# Shaping a nanobody against an antitoxin domain

The target was a protein from Rhodobacterales containing an antitoxin Xre/MbcA/ParS-like toxin-binding domain. Its site combined several helices with adjoining loops, presenting hydrophobic side chains among many charged ones.

Target sequence: MDDAERKIDEMTAELRARFENEFGDPAEMLAQPSLQPVLEALDPDYSELQKAAWLVAPCEDLDDEMPLRAVQKGEIDRVVLAAQQTRDITIG

Starting nanobody sequence: QVQLVESGGGLVQAEGSLRLSCLVSGDTFIVSQLGWYRQAPGKQREFVARINAGGRTKYADSVRGRFTISKDNSKKTLYLQMGSLQPEDTAVYYCRLSFMGTYWGQGTQVTVSS

This is the structural model for those sequences.
Amino acid sequence: MDDAERKIDEMTAELRARFENEFGDPAEMLAQPSLQPVLEALDPDYSELQKAAWLVAPCEDLDDEMPLRAVQKGEIDRVVLAAQQTRDITIG
Amino acid sequence: QVQLVESGGGLVQAEGSLRLSCLVSGDTFIVSQLGWYRQAPGKQREFVARINAGGRTKYADSVRGRFTISKDNSKKTLYLQMGSLQPEDTAVYYCRLSFMGTYWGQGTQVTVSS
Repeated sequence: MDDAERKIDEMTAELRARFENEFGDPAEMLAQPSLQPVLEALDPDYSELQKAAWLVAPCEDLDDEMPLRAVQKGEIDRVVLAAQQTRDITIG
Repeated sequence: QVQLVESGGGLVQAEGSLRLSCLVSGDTFIVSQLGWYRQAPGKQREFVARINAGGRTKYADSVRGRFTISKDNSKKTLYLQMGSLQPEDTAVYYCRLSFMGTYWGQGTQVTVSS
């Protein structure tokens, strides 16, 4: 195994454990039906953990609100638009 | 706790190049949005470039085509390659990490002489 890959795997495992302690299982979070349109809009190169982390981090396009919280308020369309920005689809 | 340390600043002639580095402590690097901002004397801090967790980038119009943001996840290091530098690029450059809060480095001075 590449030394760089091993270091990344270790960081991922440690971060996943901390995420689970604060927010619960990322896989269970991402399985919620209300989130599926958002997950489909996110950058396809995001890992499971990166998607979960995006949902709980303040998002500039949502006035620094966490995307997960905005979804819980029923603001799905706003969050989908914000998720689309992770794909960098803007010309220029 | 997350700590960010910038390096690579200095004095350079116009049309020159510099490479800034930002070493990040902590385990959130791989899931964080990372960026560079700058502040010239008497001006507000302004956005320069950002890179999302998946590697996609965005630049301020004033630097597009001249600067390149990149990162190395295994080294927890963010980079800014600055080319075709002009005196108006003179500023203190700050790296920024966003995940469960916003964290800033202390800054590194870049001075571009004519």

Residues are numbered sequentially along each chain, not by an antibody scheme, and belong to the nanobody unless marked as the target's. All structures, and all verdicts on whether binding rose, fell or held steady, were computed rather than measured. Each variant was built from and compared with the parent sequence, the best design up to that point.

## CDR1 and CDR2 against the helices and loops

The first variant combined I30→S in CDR1 with N52→S and A53→P in CDR2, and the modelled interaction got weaker. No reliable binding geometry emerged. In the parent, I30 lay against target M11, T12 and L15, N52 hydrogen-bonded to target Y46 and the backbone of target T86, and the backbone of A53 bonded to target Q50. Serine offers less hydrophobic surface and less reach, and proline lacks an amide hydrogen, so any of the three could have contributed.

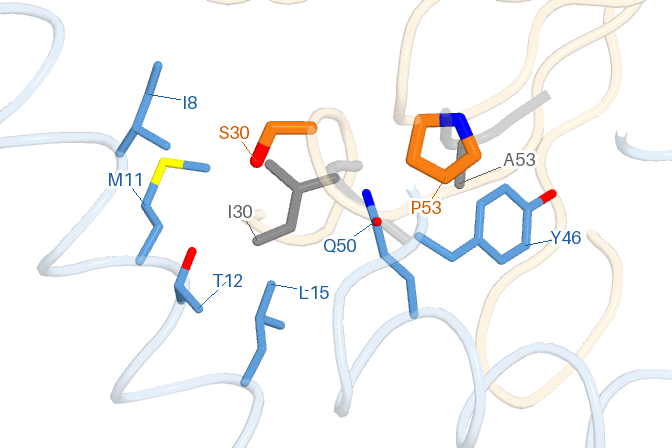
I30→S and A53→P near target M11, T12, L15, Y46 and Q50, with old side chains gray, new ones orange and target residues blue. Throughout, dashed lines are the polar contacts of just the one model drawn; the discussion ignores those that don't recur across predictions.

Pairing D27→L in CDR1 with F99→I in CDR3 also weakened the modelled interaction, leaving the nanobody's position uncertain. D27 had formed a salt bridge with target R18, which leucine cannot do, while F99 had rested on target A53. The two effects could not be separated.

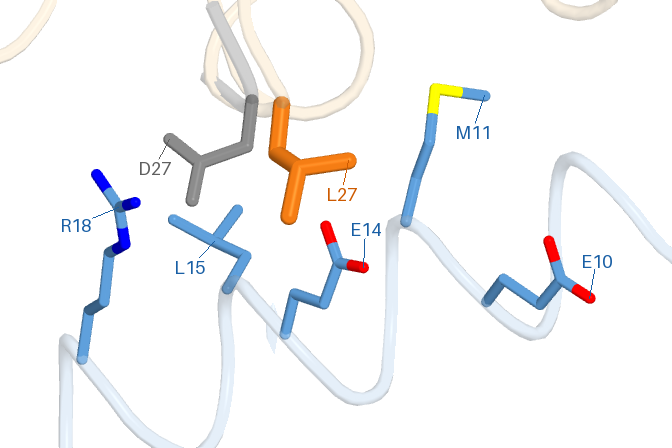
D27→L, overlaid on the parent's pose, near target M11, E14, L15 and R18.

With N52→D and T57→N, both in CDR2, the modelled interaction was weaker and the complex ill defined. T57 had only grazed target D88. Aspartate resembles asparagine in shape, but its side chain cannot donate a hydrogen bond to a backbone carbonyl, and its charge may have been unwelcome near target D43.

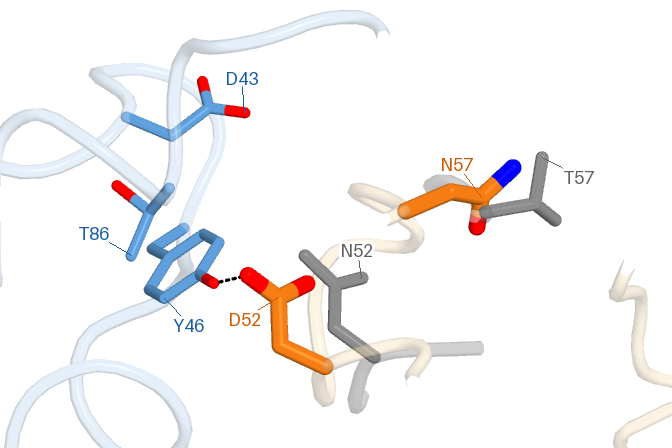
N52→D and T57→N with target D43, Y46 and T86.

The CDR1 substitutions D27→Y and T28→K gave a weaker modelled interaction, with no dependable pose. T28 had made only glancing contact with target L15. The pair removed the charge partner of target R18 and put a positive charge nearby, a plausibly unfavorable exchange.

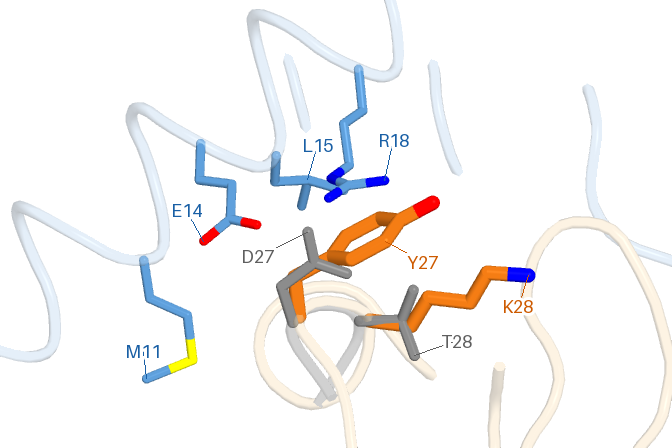
D27→Y and T28→K with target M11, E14, L15 and R18.

The modelled interaction weakened when N52→S was joined by R56→L, and the nanobody could not be placed with confidence. R56, in CDR2, had formed a salt bridge with target D43 and lain along target R87 and D88. Leucine offered no charge to these loops, and serine was probably too short to reproduce the bonds of N52.

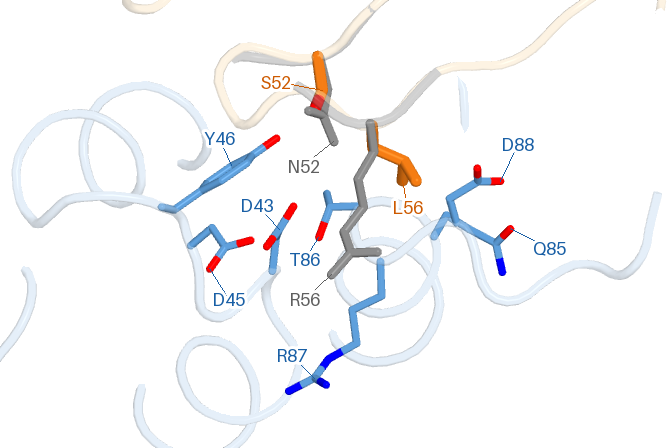
R56→L and N52→S, overlaid on the parent's pose, near target D43, Y46, T86, R87 and D88.

## CDR2 around target Y46

A variant carrying G54→A in CDR2 and S98→A in CDR3 strengthened the modelled interaction. Glycine had hardly reached target D43 and Y46, whereas alanine packed against target D45 and Y46. A98 brushed target A57 and P58, where serine had no consistent contact, and N52 gained a hydrogen bond to target D43. The methyl group at 54 may have filled a gap and steadied the loop, though its share was not isolated. Both alanines entered the parent sequence.

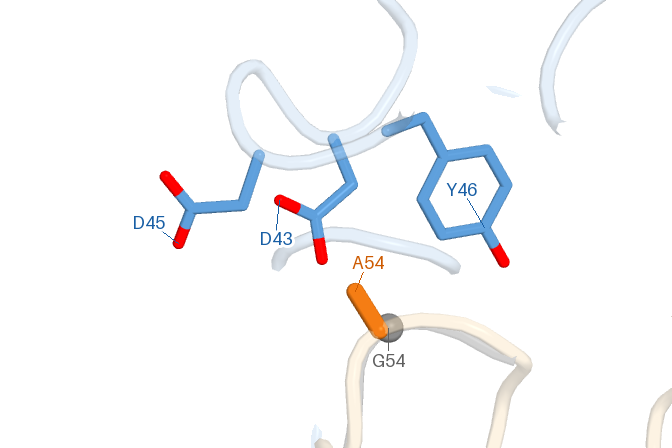
G54→A with target D43, D45 and Y46.

N52→H together with A53→P made the modelled interaction much weaker, and no credible pose remained. N52 had linked target D43, Y46 and T86, an arrangement that a bulkier imidazole ring might not fit. A53 had packed on target Y46 and Q50, and proline put its backbone bond to the latter at risk.

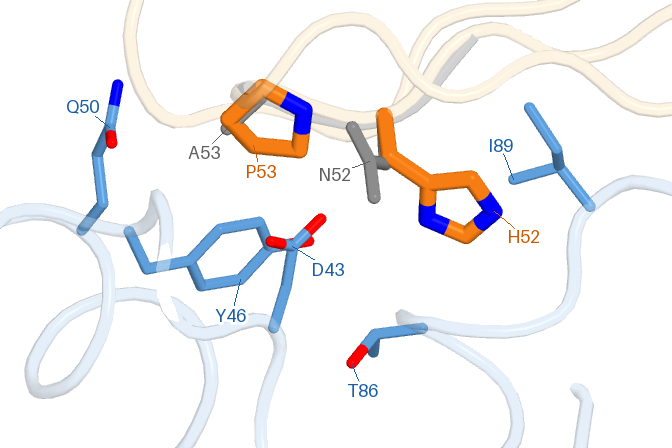
N52→H and A53→P, overlaid on the parent's pose, near target D43, Y46, Q50 and T86.

When A53→P came with T28→Y and Q33→T in CDR1, the modelled interaction was essentially unchanged. Proline lost the backbone bond but still packed on target Y46 and Q50. Y28 settled against target L15, residue 33 shifted its faint contact from target E60 to Y46, and F99 picked up target V56. Proline could therefore be accommodated, which cast suspicion on its companions in the earlier variants, particularly those at 52. The parent sequence was retained.

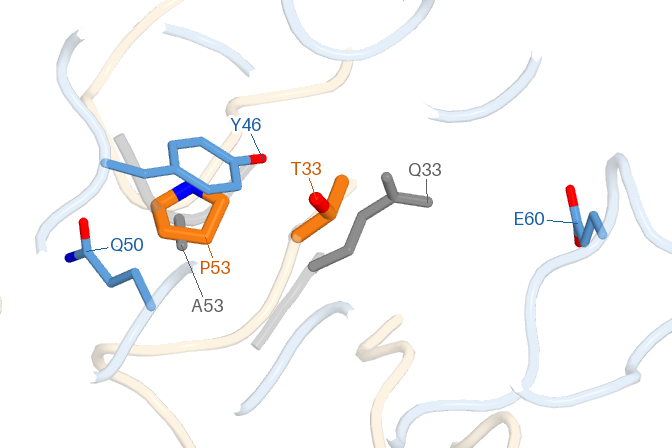
A53→P and Q33→T with target Y46, Q50 and E60.

## The acidic loops and their surroundings

Combining T28→Y with R56→S produced a far weaker modelled interaction and an unresolved complex. In this parent, R56 formed salt bridges with target D43 and D45 and packed on target R87 and I89. Serine has neither the charge nor the length for that role. Since Y28 had just been tolerated, the loss of arginine was the likelier cause.

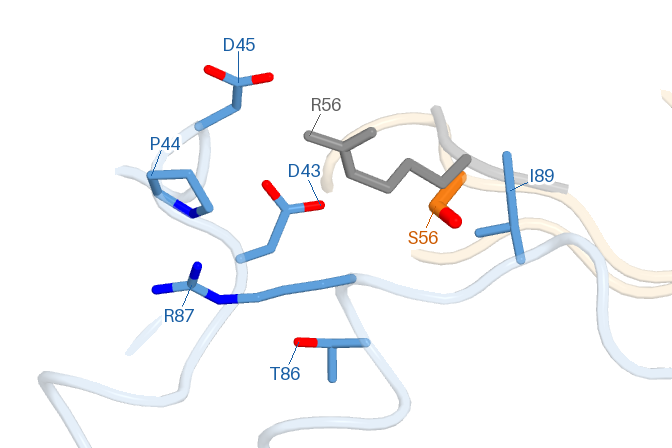
R56→S, overlaid on the parent's pose, near target D43, D45, R87 and I89.

R56→D, accompanied by R96→P in CDR3, sharply weakened the modelled interaction, leaving no trustworthy pose. Aspartate brought a negative charge toward target D43 and D45. Proline removed the side chain that had paired with target E60 and D64, and may also have distorted the base of CDR3. Both acidic patches thus lost a partner at once.

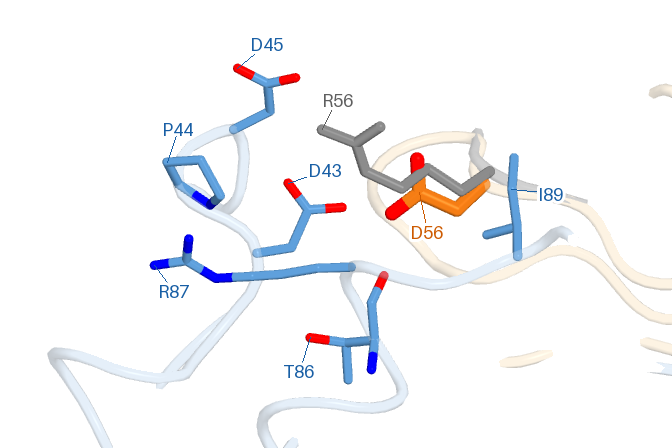
R56→D, overlaid on the parent's pose, near target D43, D45, R87 and I89.

For K58→R in CDR2 plus F99→I, the modelled interaction was much weaker and the binding geometry uncertain. K58 had touched target I91, and arginine preserved its charge. F99→I had now appeared in two weakened variants, hinting that a branched side chain was a poor replacement for a flat ring on target A53, although it was never tried alone.

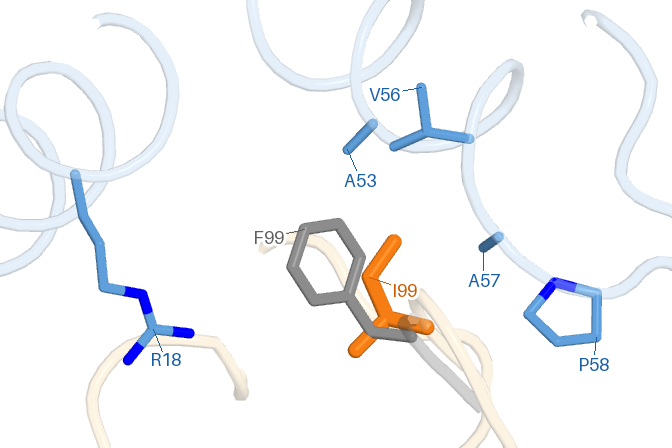
F99→I, overlaid on the parent's pose, near target A53, V56, A57 and P58.

## The CDR1 and CDR3 sides of the interface

With D27→S and T28→V, the modelled interaction got stronger. Aspartate had paired with target R18 but also sat close to the like charge of target E14. Serine gave up the salt bridge, hydrogen-bonded to target E14 and packed on target M11. V28, like threonine, only skimmed target L15 and R18, while M100 gained contact with target V56. The salt bridge was evidently dispensable in this setting, and both substitutions were carried forward.

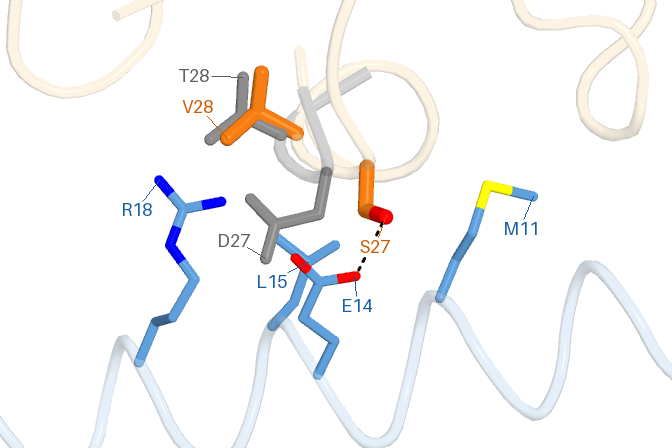
D27→S and T28→V with target M11, E14, L15 and R18.

A53→P, combined with F99→Y and G101→S in CDR3, yielded a stronger modelled interaction. P53 kept the packing on target Y46 and Q50 without the backbone bond, Y99 kept a ring on target A53, and residue 101 still only brushed target P58. Q33 gained a hydrogen bond to target Y46, while M100 lost its packing on target V56. These contacts did not clearly explain the gain. All three substitutions joined the parent sequence.

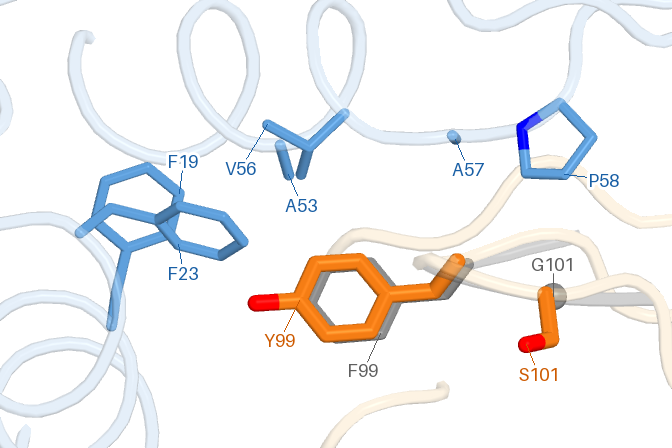
F99→Y and G101→S with target F19, F23, A53, V56 and P58.

The modelled interaction became far weaker with S27→N, V31→L and K58→E, and no convincing pose was found. S27 had bonded to target E14, and V31 in CDR1 had nestled among target L15, L49 and A53, where leucine may have been too large. K58 had by now formed a salt bridge with target D88, which charge reversal would break. No single cause could be assigned.

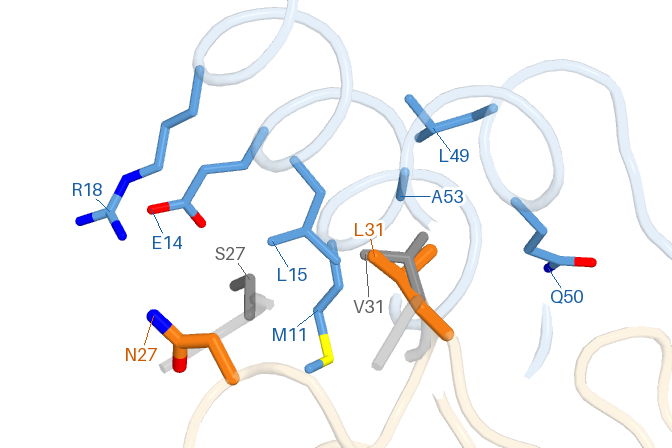
V31→L and S27→N with target E14, L15, L49, Q50 and A53.

Three CDR1 substitutions, S27→D, F29→L and Q33→I, strengthened the modelled interaction. The returning aspartate traded the hydrogen bond to target E14 for the salt bridge with target R18, while keeping serine's packing on target M11 and L15. L29 grazed target M11, where phenylalanine had no stable contact, and I33 lightly touched target Y46 and W54.

Framework residue S74 gained packing on target I8, but I30 lost target T12 and L15, and neither residue 33 nor N52 still hydrogen-bonded to target Y46. With contacts both gained and lost, the benefit may have reflected a reseating of CDR1. This variant became the parent sequence.

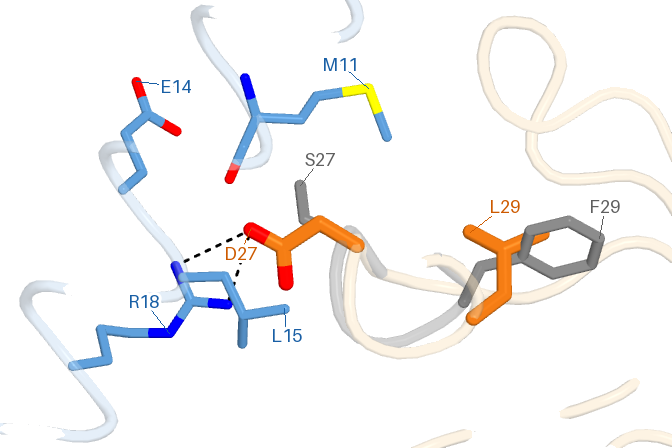
S27→D and F29→L with target M11, E14, L15 and R18.

D27→R with M100→Y in CDR3 left the modelled interaction much weaker, with no well-defined complex. Arginine placed a positive charge near target R18. M100 had packed on target E22 and F23 and made a backbone-to-backbone hydrogen bond with target V56, a fit that a rigid ring might have disrupted.

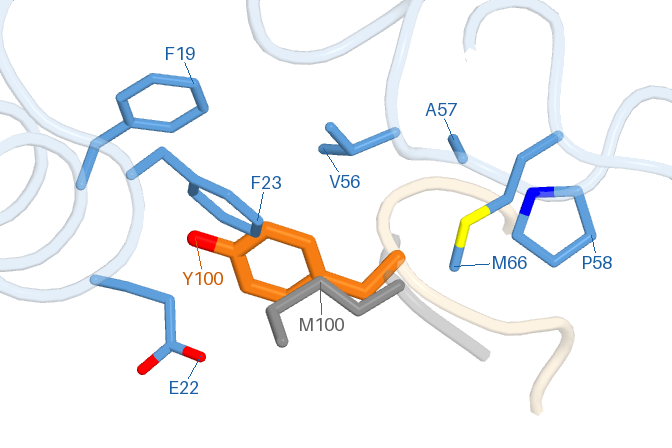
M100→Y, overlaid on the parent's pose, near target E22, F23 and V56.

A large weakening of the modelled interaction followed D27→Y and R96→T. Y27 touched target M11 but lost target L15 and the salt bridge with target R18. R96 had packed on target E60 and paired with target D64, whereas threonine made no lasting contact. In the framework, Y37 lost its packing on target E60, and S74 its backbone bond to target K7. The loss of charge pairing on both sides of the interface was a plausible explanation.

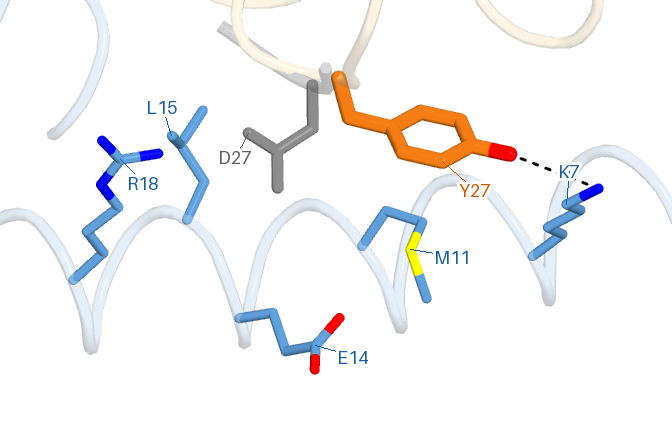
D27→Y with target K7, M11, E14, L15 and R18.

## The assembled interface

The best design was the variant made by S27→D, F29→L and Q33→I. Relative to the start, it carried T28→V, F29→L, Q33→I, A53→P, G54→A, S98→A, F99→Y and G101→S. Its modelled interaction was far stronger, and its interface was confidently predicted.

Final nanobody sequence: QVQLVESGGGLVQAEGSLRLSCLVSGDVLIVSILGWYRQAPGKQREFVARINPAGRTKYADSVRGRFTISKDNSKKTLYLQMGSLQPEDTAVYYCRLAYMSTYWGQGTQVTVSS

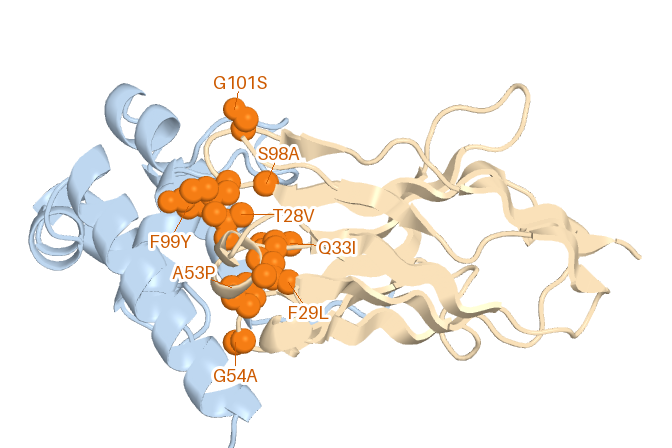
The final complex, with the target pale blue, the nanobody pale orange and side chains that differ from the start as orange spheres.

## What this target wants from a binder

The predictions favored long, positive side chains facing the acidic loops: R56 at target D43 and D45, and R96 at target E60 and D64, with R50 also pairing with target D61. In CDR2 they favored N52, bonding to target D43 and the T86 backbone, followed by compact proline and alanine against target Y46.

On the helices, they favored hydrophobic I30 and V31 against target M11, L15 and L49, supported by framework contacts with target I8 and M11. Position 27 suited a small polar residue, either aspartate for target R18 or serine for target E14. In CDR3, the preference was for alanine at 98 against target P58, an aromatic ring at 99 on target A53, and methionine at 100 against target E22 and F23.

The predictions argued against replacing N52, R56 or R96, placing larger side chains at 27, or using isoleucine at 99. Because every variant combined substitutions, these preferences were inferences, best supported where different combinations pointed the same way.